# A helical minibinder against a Streptomyces anti-sigma factor antagonist

The starting design was a 92-residue minibinder that laid its third and fourth helices against a largely helical face of its target, an anti-sigma factor antagonist from Streptomyces. Nothing here was measured; every structure and every effect on binding is a computed prediction.

Target sequence: MSTNDEQGWLRVTQTCRSGVTVITVRGEIDHDTAGPLRLALSAAGDEAVPRVVVDLSGVTFMDSSGLNTFLTAYARFSEAGGWLRLAGPQGSPLRTLRLLGMATVLRCSATVDEALAE

Starting binder: SRRDEIAELVDEVIEAYEEGGDVKDAADEIEEIIEEQFGGVPNLQIVFLEYMLKQVKKKADDEEEAKELLEMAADFLKMNLDYLVEVAEANQ

Computed backbone of the complex, before any changes:
């Protein structure tokens, strides 16, 4: 029994908007749930110049495995001449990202539209 | 292994903190481990770890927040040990 609803602690979908991959994440990001997110970021990184926004507006929890996943993708995309931006974190994830000073390492915007405009 | 030895040192710091230790002392001890094992290695994960530990000490008066950040920093270091050891050895 492997539907998103039954395992529904992390759901990852993606779209493309103006040459930017928008990865939408819902649920909790931790060691046990992060696989689909890592796969989506790995696939996006196969582009010659990956330009990716991760929409965190549906994420209710994020531990250090989530941060590491984003840092790893950030480094890979930057090396390829692309970028990674985070959008819409709320609650506990937002507090953690603010405490970590995301402006020094990972860029974080309030909305996907704002991340796309940058 | 080197990664196992470092993970054990980190676990000992966290255990001592959980038994009633001071959160600033725990952050200082993890910073010492990072400097001893990876000092001088230019690496994004190390920069991020050092920033996390700085925030632990800055937020120490809010014990719940500082505890959360300390545990997150410890977990982040441990999950990156294989990678960081590899990077450090490649730069020797």
């Amino acid at each position: 029994m492997s539907t998103n609803d039954e395992q529904g602690w992390l759901r990852v979908t993606q779209t493309c908007r103006s040459g930017v991959t928008v990865i939408t994440v819902r649920g909790e990001i931790d060691h046990d749930t992060a696989g689909p997110l890592r796969l989506a970021l790995s696939a996006a990184g196969d582009e010659a110049v990956p330009r990716v926004v991760v929409d965190l507006s549906g994420v209710t929890f994020m531990d250090s495995s989530g941060l590491n996943t984003f840092l790893t993708a950030y480094a890979r995309f930057s090396e390829a001449g692309g970028w990674l931006r985070l959008a819409g974190p709320q609650g506990s994830p937002l507090r953690t990202l603010r405490l970590l000073g995301m402006a020094t390492v990972l860029r974080c915007s309030a909305t996907v539209d704002e991340a796309l405009a940058e | 292994s080197r990664r196992d030895e470092i993970a054990e040192l980190v676990d000992e710091v966290i255990e001592a903190y959980e038994e009633g230790g001071d959160v600033k002392d725990a952050a200082d001890e993890i910073e010492e481990i990072i400097e001893e094992q990876f000092g001088g290695v230019p690496n994004l994960q190390i920069v991020f770890l050092e920033y996390m530990l700085k925030q632990v000490k800055k937020k120490a008066d809010d014990e719940e927040e500082a505890k959360e950040l300390l545990e997150m920093a410890a977990d982040f270091l441990k999950m990156n040990l294989d990678y960081l050891v590899e990077v450090a050895e490649a730069n020797q």

From binder helix 3, Phe48 lay against target Leu67, Leu71, Leu100 and Val105, while Tyr51, Met52 and Lys59 covered the target's Leu99–Leu100 pair. From helix 4, Glu65 and Glu68 formed salt bridges with target Arg95, and Leu69, Met72, Phe76 and Met79 made a nonpolar stripe running from target Leu99 to Ser64 and Asn68. Binder Gln45 and Asn80 both hydrogen-bonded to that asparagine.

## Helix 3 over target Leu100

The first mutant carried p.Met52Gln, replacing a methionine that rested on target Leu100. The predicted effect on binding was detrimental, and the starting sequence remained the working design. The glutamine could not be placed reliably, so I can only suggest that a polar amide suited the leucine surface poorly.

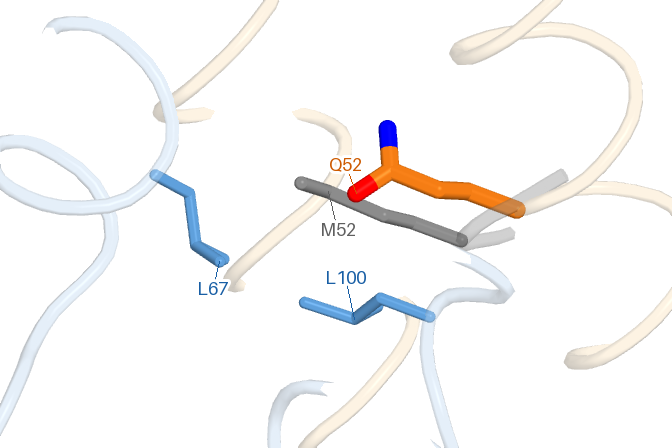
Binder p.Met52Gln beside target Leu67 and Leu100, with the old side chain gray, the new one orange and target residues blue. The close-ups each come from a single predicted structure, whose polar contacts are dashed; the text counts only contacts that most of the models share.

Next, p.Tyr51Gln came with p.Gln55Ala. The tyrosine had leaned on target Leu100, and binder Gln55 had only grazed target Leu99. Carrying both, the binder formed a far stronger predicted interaction, and this mutant became the working design. Gln51 hydrogen-bonded to the backbone of target Gly101 and met Met102, while Ala55 settled on target Leu100. Binder Leu44, Phe48 and Met72 also gained target Ala75, Tyr74 and Leu100, respectively. Smaller side chains may have let the helices seat better, though neither substitution can be credited alone.

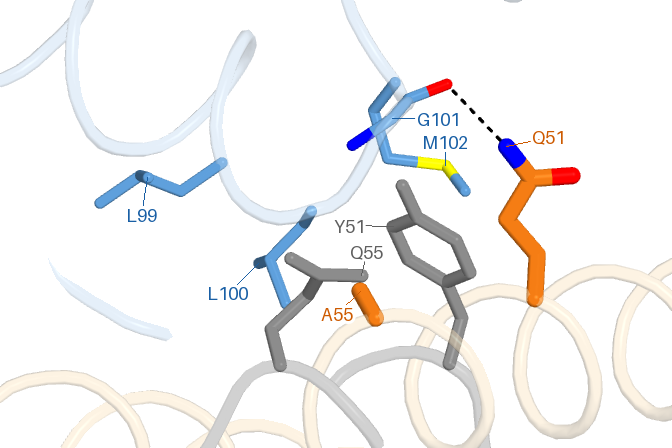
Binder p.Tyr51Gln and p.Gln55Ala with target Leu99, Leu100, Gly101 and Met102.

## The nonpolar stripe of helix 4

Substitutions p.Leu69Trp and p.Phe76Tyr together enlarged a leucine lying on target Leu99 and Leu100 and a phenylalanine lying on target Asn68 and Leu71. Relative to the working design, they greatly weakened the modelled association and were dropped. Both positions kept their partners, and Tyr76 added target Thr72, but the binder shifted. Its Asn80 and Tyr83 reached target Thr72 and Arg76, while its Gln51 left the target loop and its Met52 left target Leu67. Added bulk probably levered helix 3 out of place.

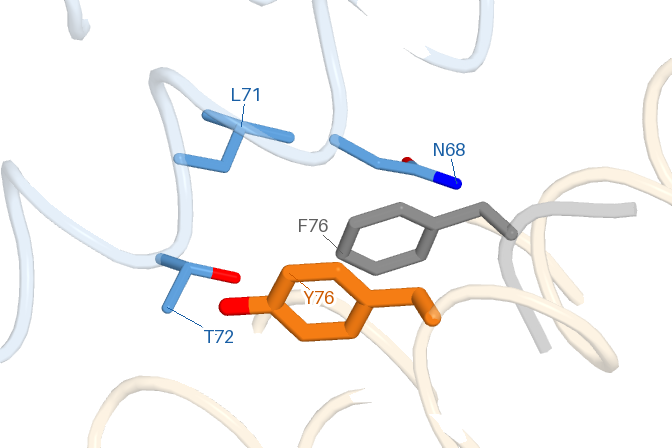
Binder p.Phe76Tyr with target Asn68, Leu71 and Thr72.

Then p.Phe76Tyr was made alone, on the same ring facing target Asn68 and Leu71. With it, the complex was predicted to hold about as before, and phenylalanine stayed. The tyrosine kept both partners, although binder Asp75 lost a hydrogen bond to target Ser64. Since the hydroxyl was tolerated, the previous loss likely came from Trp69, alone or in combination.

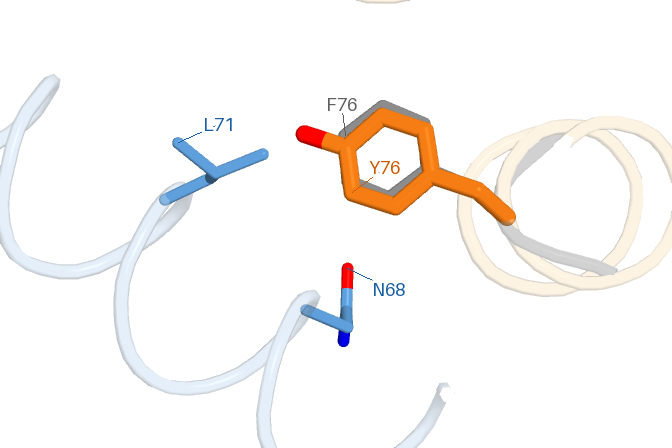
Binder p.Phe76Tyr with target Asn68 and Leu71.

The substitution p.Leu69Ala shortened the leucine that touched target Leu99 and Leu100. This change increased the binder's predicted affinity and entered the working design. Ala69 retained only target Leu99, while binder Met52 gained target Met102 and binder Glu68 gained target Leu99. The binder gave up the hydrogen bonds from its Gln51 and Asp75, and the contact between its Met52 and target Leu67. I inferred that room beside the target's leucines mattered more, which also fitted the tryptophan result.

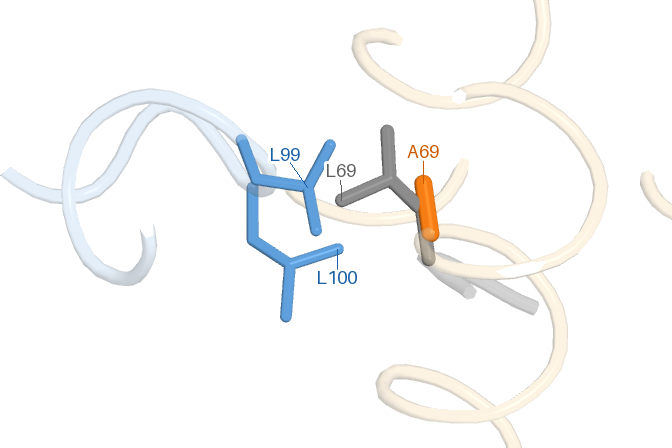
Binder p.Leu69Ala with target Leu99 and Leu100.

## The flanks at target Ser65, Leu99 and Met102

Another mutant paired p.Glu65Tyr, at a glutamate resting on target Leu99, with p.Met79Ser, at a methionine spanning target Ser64, Ser65 and Asn68. The computed verdict was strongly destabilizing for binding, and neither was kept. Tyr65 covered target Leu99 and Leu100, but Ser79 scarcely reached target Asn68. Despite gains elsewhere, binder Met52, Ala55 and Lys59 lost target Met102, Leu100 and Leu99, respectively. Crowding by the ring or loss of the methionine's reach could have been responsible.

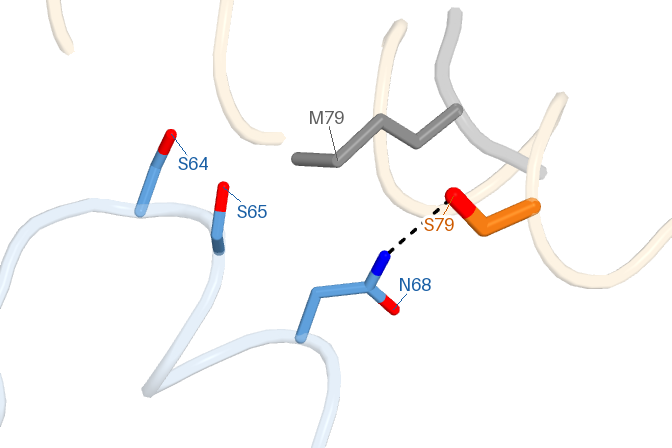
Binder p.Met79Ser with target Ser64, Ser65 and Asn68.

The pair p.Asp75Gln and p.Met79Thr altered an aspartate that brushed target Ser64 and the same methionine over target Ser64, Ser65 and Asn68. Their effect on predicted binding was unfavorable, so the working design stood. Gln75 found no lasting partner, and Thr79 only skimmed target Asn68. Threonine was plausibly too short, although the two effects could not be separated.

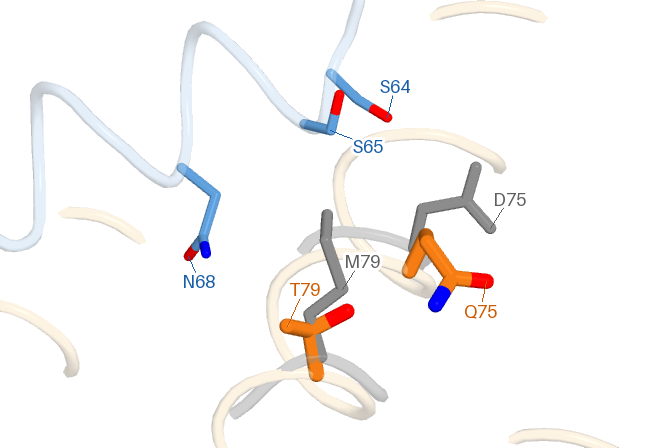
Binder p.Met79Thr and p.Asp75Gln with target Ser64, Ser65 and Asn68.

On its own, p.Met79Asp put a carboxylate where methionine had covered the target's two serines and Asn68. Carrying it, the binder formed a weaker predicted interaction than the working design, and it was set aside. Asp79 made only glancing contact with target Asn68. Though polar, this patch seemed to prefer a long nonpolar cover to a short potential hydrogen-bond partner.

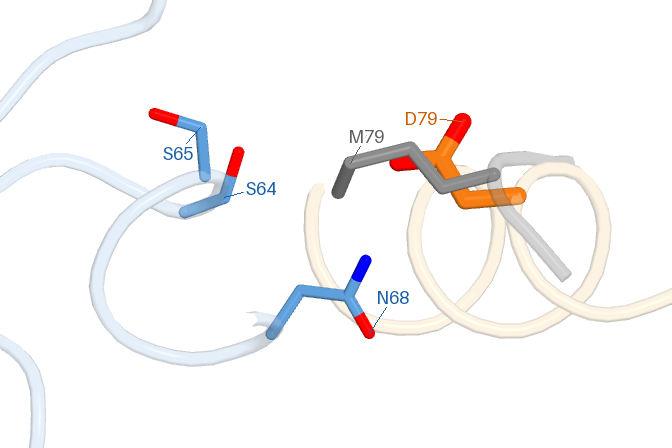
Binder p.Met79Asp with target Ser64, Ser65 and Asn68.

On helix 3, p.Gln51Leu replaced a glutamine by then only loosely touching target Leu100, Met102 and Val105. Relative to the working design, it left the modelled association about the same and was not adopted. Leu51 did lie against target Met102, but that contact apparently added little.

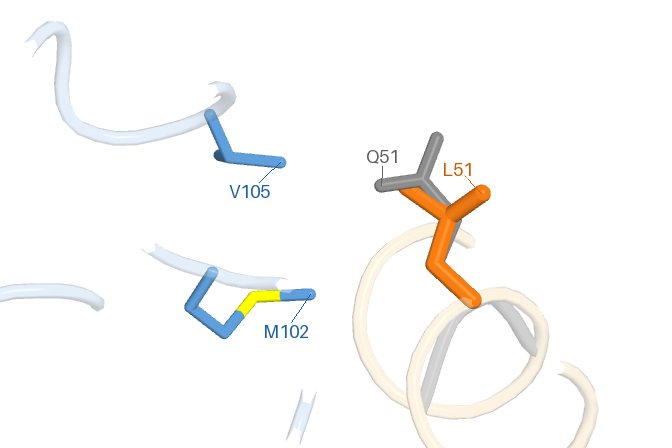
Binder p.Gln51Leu with target Met102 and Val105.

With p.Met79Glu, a charged side chain of similar length replaced the methionine on target Ser64, Ser65 and Asn68. Owing to this substitution, the predicted complex weakened greatly, and methionine was retained. Glu79 hardly met target Asn68. Length alone therefore seemed insufficient, perhaps because a carboxylate is costly to strip of water.

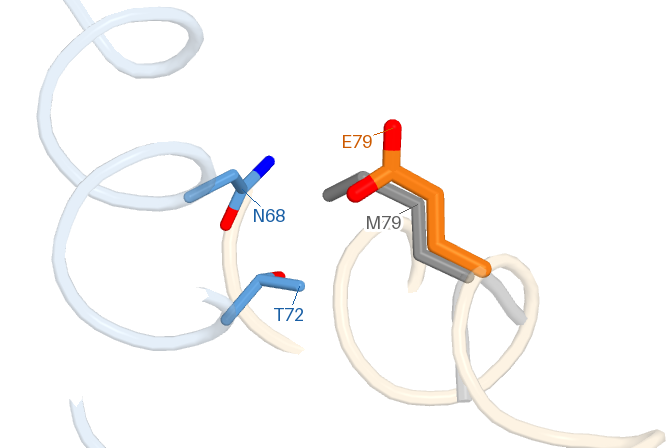
Binder p.Met79Glu with target Asn68 and Thr72, the old binder overlaid on the new pose.

## The center of the interface and its polar borders

The substitution p.Met72Trp enlarged a residue touching target Asp63, Ser64, Thr96 and Leu100. The change did not appreciably alter the binder's predicted affinity, and Met72 stayed. Trp72 kept those partners and added target Leu67, suggesting that the site had room for a large ring without rewarding it.

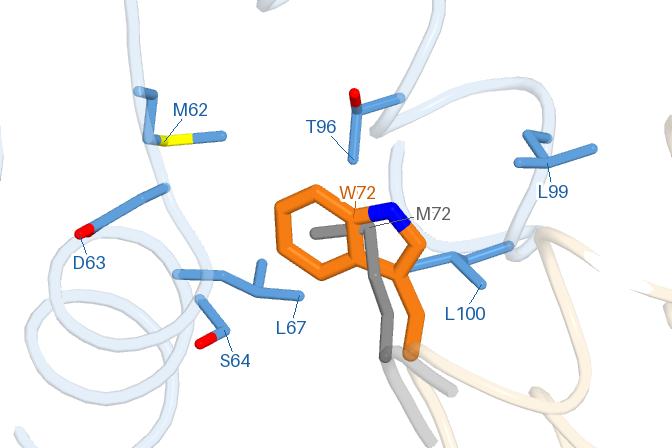
Binder p.Met72Trp with target residues including Asp63, Ser64, Leu67, Thr96 and Leu100.

In p.Met52Val, a branched side chain replaced the methionine against target Leu100 and Met102. It was computed to be strongly destabilizing for binding and was discarded. Val52 still touched both, and binder Gln45 even gained a hydrogen bond to target Thr72, so the contacts did not explain the loss. Valine's shorter reach or lower helix propensity may have mattered.

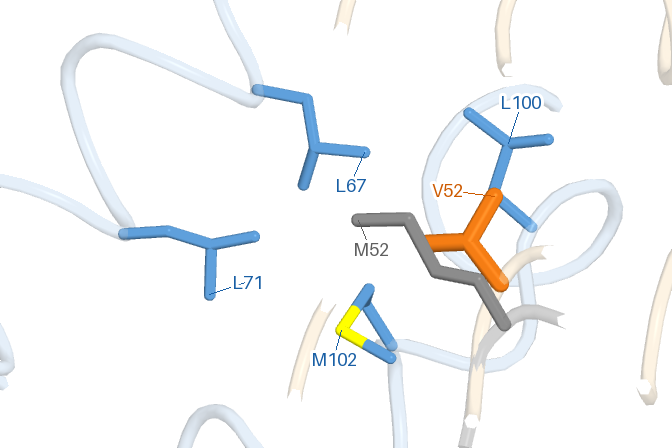
Binder p.Met52Val with target Leu67, Leu71, Leu100 and Met102.

Next, p.Asn80Gln lengthened the amide side chain that hydrogen-bonded to target Asn68. Its predicted effect on binding was neutral, and asparagine remained. Gln80 bonded to target Asn68 and Thr72, binder Gln45 bonded to the backbone of target Leu71, and binder Met52 reached target Leu67. The added hydrogen bonds may simply have replaced ones to water.

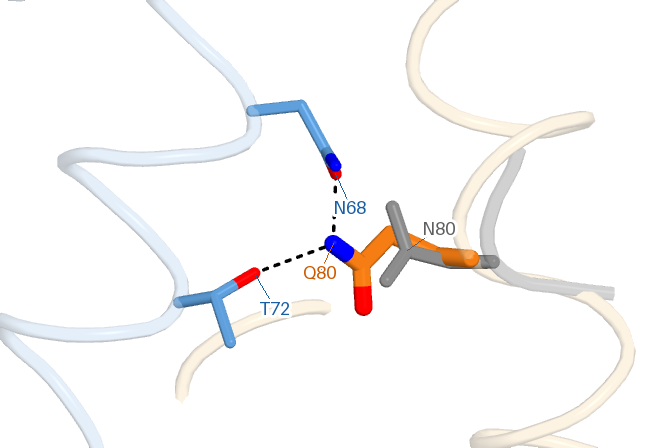
Binder p.Asn80Gln with target Asn68 and Thr72.

The mutant p.Glu65Trp exchanged the glutamate on target Leu99 for an indole. Carrying it, the binder was expected to interact far more weakly, so glutamate was kept. Trp65 still lay on target Leu99, leaving no clear explanation in the contacts. Losing negative charge near target Arg95, or adding bulk, would fit both this and the earlier tyrosine mutant.

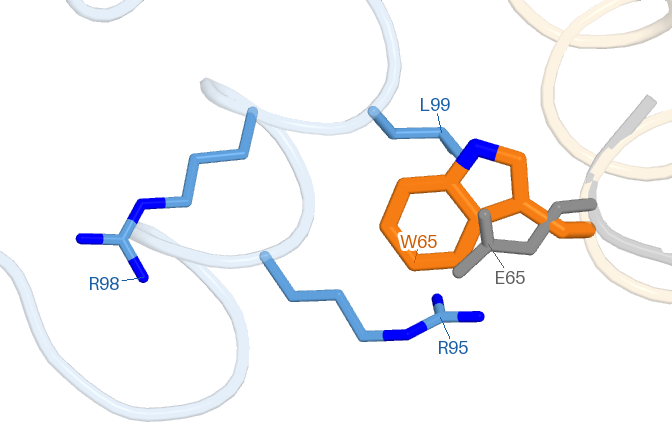
Binder p.Glu65Trp with target Arg95, Arg98 and Leu99.

## Along the target's Ser64–Ala75 helix and the neighboring loop

The substitution p.Phe76Ile put an aliphatic side chain in place of the ring on target Asn68 and Leu71. Relative to the working design, it strengthened the predicted association and was carried forward. Ile76 sat against target Ser64, Leu67 and Asn68, and binder Met52 took up target Leu71. Binder Gln45 hydrogen-bonded to target Thr72, and binder Met72 gained target Leu99. The compact side chain probably fitted this helix more closely than either aromatic ring.

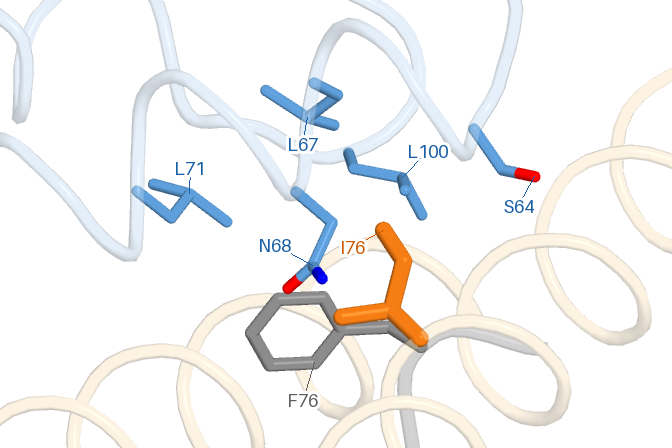
Binder p.Phe76Ile with target Ser64, Leu67, Asn68, Leu71 and Leu100.

Then p.Ala55Ile and p.Ile76Thr changed the alanine on target Leu100 and the isoleucine on target Ser64, Leu67 and Asn68. Owing to the pair, the modelled complex weakened greatly, and both were rejected. Ile55 kept target Leu100, but Thr76 merely brushed target Ser64 and Asn68, and binder Met52 lost target Leu71. Lost nonpolar packing at position 76, crowding at 55, or both could account for it.

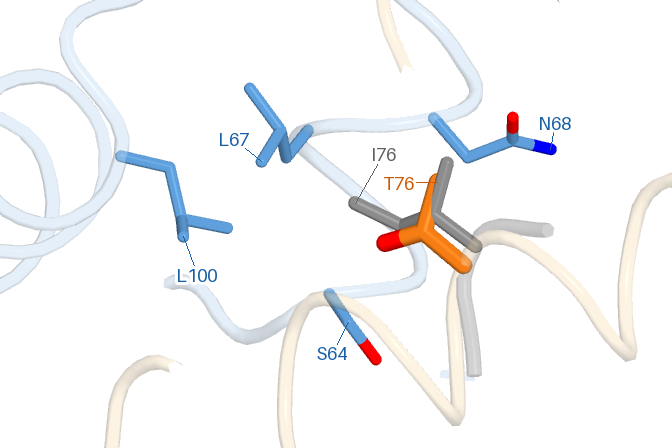
Binder p.Ile76Thr with target Ser64, Leu67, Asn68 and Leu100.

Substitutions p.Phe48Val and p.Glu68Tyr replaced a ring touching target Leu71, Tyr74 and Val105, and a glutamate that paired with target Arg95 and lay on Leu99. Together they left the binder's predicted affinity about unchanged and were not kept. Val48 held the ring's partners and added target Met102, while Tyr68 stayed on target Leu99 and traded the salt bridge for a hydrogen bond to target Thr96. Binder Gln45, Met52 and Met72 also swapped some partners. Both substitutions may have been tolerated, or their effects may have cancelled.

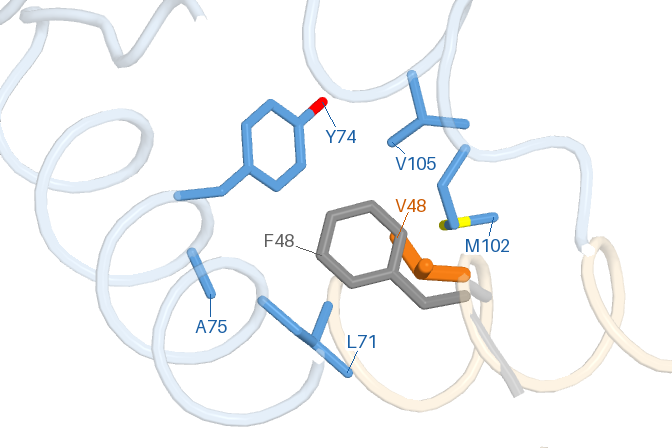
Binder p.Phe48Val with target Leu71, Tyr74, Ala75, Met102 and Val105.

With p.Gln51Met, a thioether replaced the amide that grazed target Leu100 and Met102. The computed verdict was neutral for binding, and glutamine stayed. Met51 rested on target Met102 and Val105, but as with leucine, nonpolar contact from this position appeared to count for little.

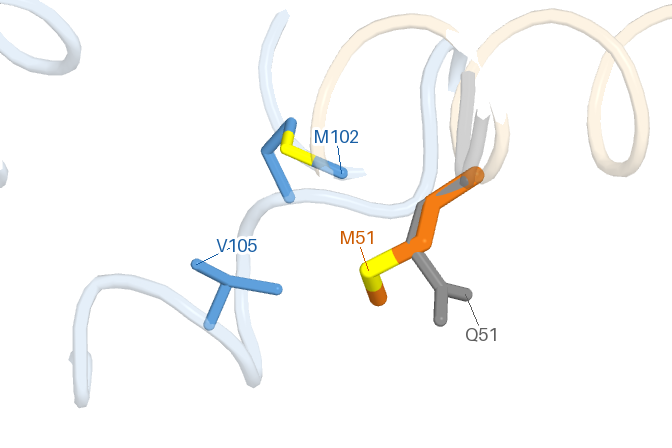
Binder p.Gln51Met with target Met102 and Val105.

The mutant p.Phe48Leu changed only the ring on target Leu71, Tyr74 and Val105. Its effect on predicted binding was neutral, leaving the working design unchanged. Leu48 kept target Leu71 and Tyr74, binder Ile76 gained target Leu71, and binder Gln45 lost its bond to target Thr72. The patch seemed content with a nonaromatic hydrophobic residue.

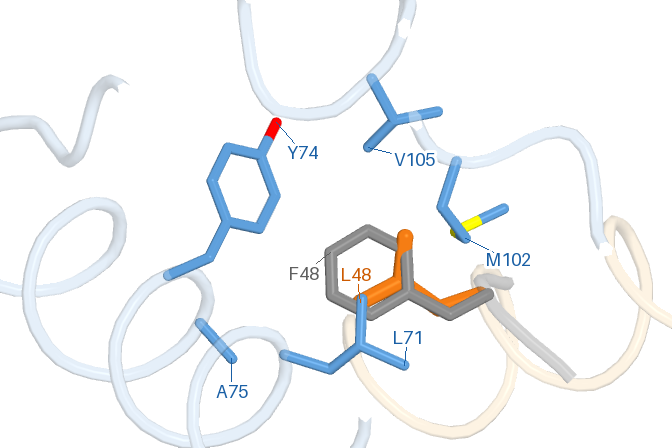
Binder p.Phe48Leu with target Leu71, Tyr74, Ala75, Met102 and Val105.

## The whole interface

The best design of the series carried p.Tyr51Gln, p.Gln55Ala, p.Leu69Ala and p.Phe76Ile. It was predicted to bind far better than the start, with a confidently modelled interface.

Final binder: SRRDEIAELVDEVIEAYEEGGDVKDAADEIEEIIEEQFGGVPNLQIVFLEQMLKAVKKKADDEEEAKEALEMAADILKMNLDYLVEVAEANQ

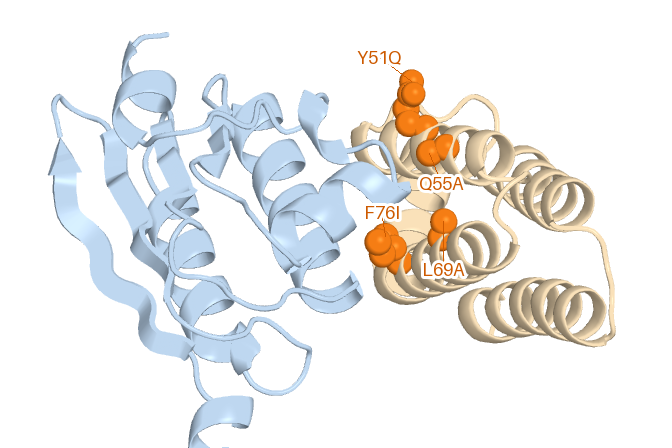
The final complex, with the target pale blue, the binder pale orange and side chains that differ from the start as orange spheres.

The predictions favored a binder that covered target Leu71, Leu99, Leu100 and Met102 and the Ser64–Asn68 stretch with well-fitted nonpolar side chains, chiefly from binder positions 48, 52, 72, 76 and 79. They preferred methionine at 52 and 79 and isoleucine at 76, while accepting leucine at 48 and tryptophan at 72. Beside the target's leucine pair they favored alanine at binder position 69, and alanine at 55 together with glutamine at 51, where leucine or methionine served about equally well.

Around that center, the favored binder kept Glu65 and Glu68 near target Arg95 and Leu99, and its Gln45 and Asn80 bonded to target Thr72 and Asn68, respectively. The predictions argued against aromatic residues at binder position 65, short polar or acidic ones at 79, and glutamine or valine at 52. They probably also disfavored tryptophan at 69, and ranked isoleucine at 55 with threonine at 76 poorly as a pair. Extra contacts at the substituted residue alone often changed nothing; each predicted gain came with smaller side chains and new contacts elsewhere along the helices.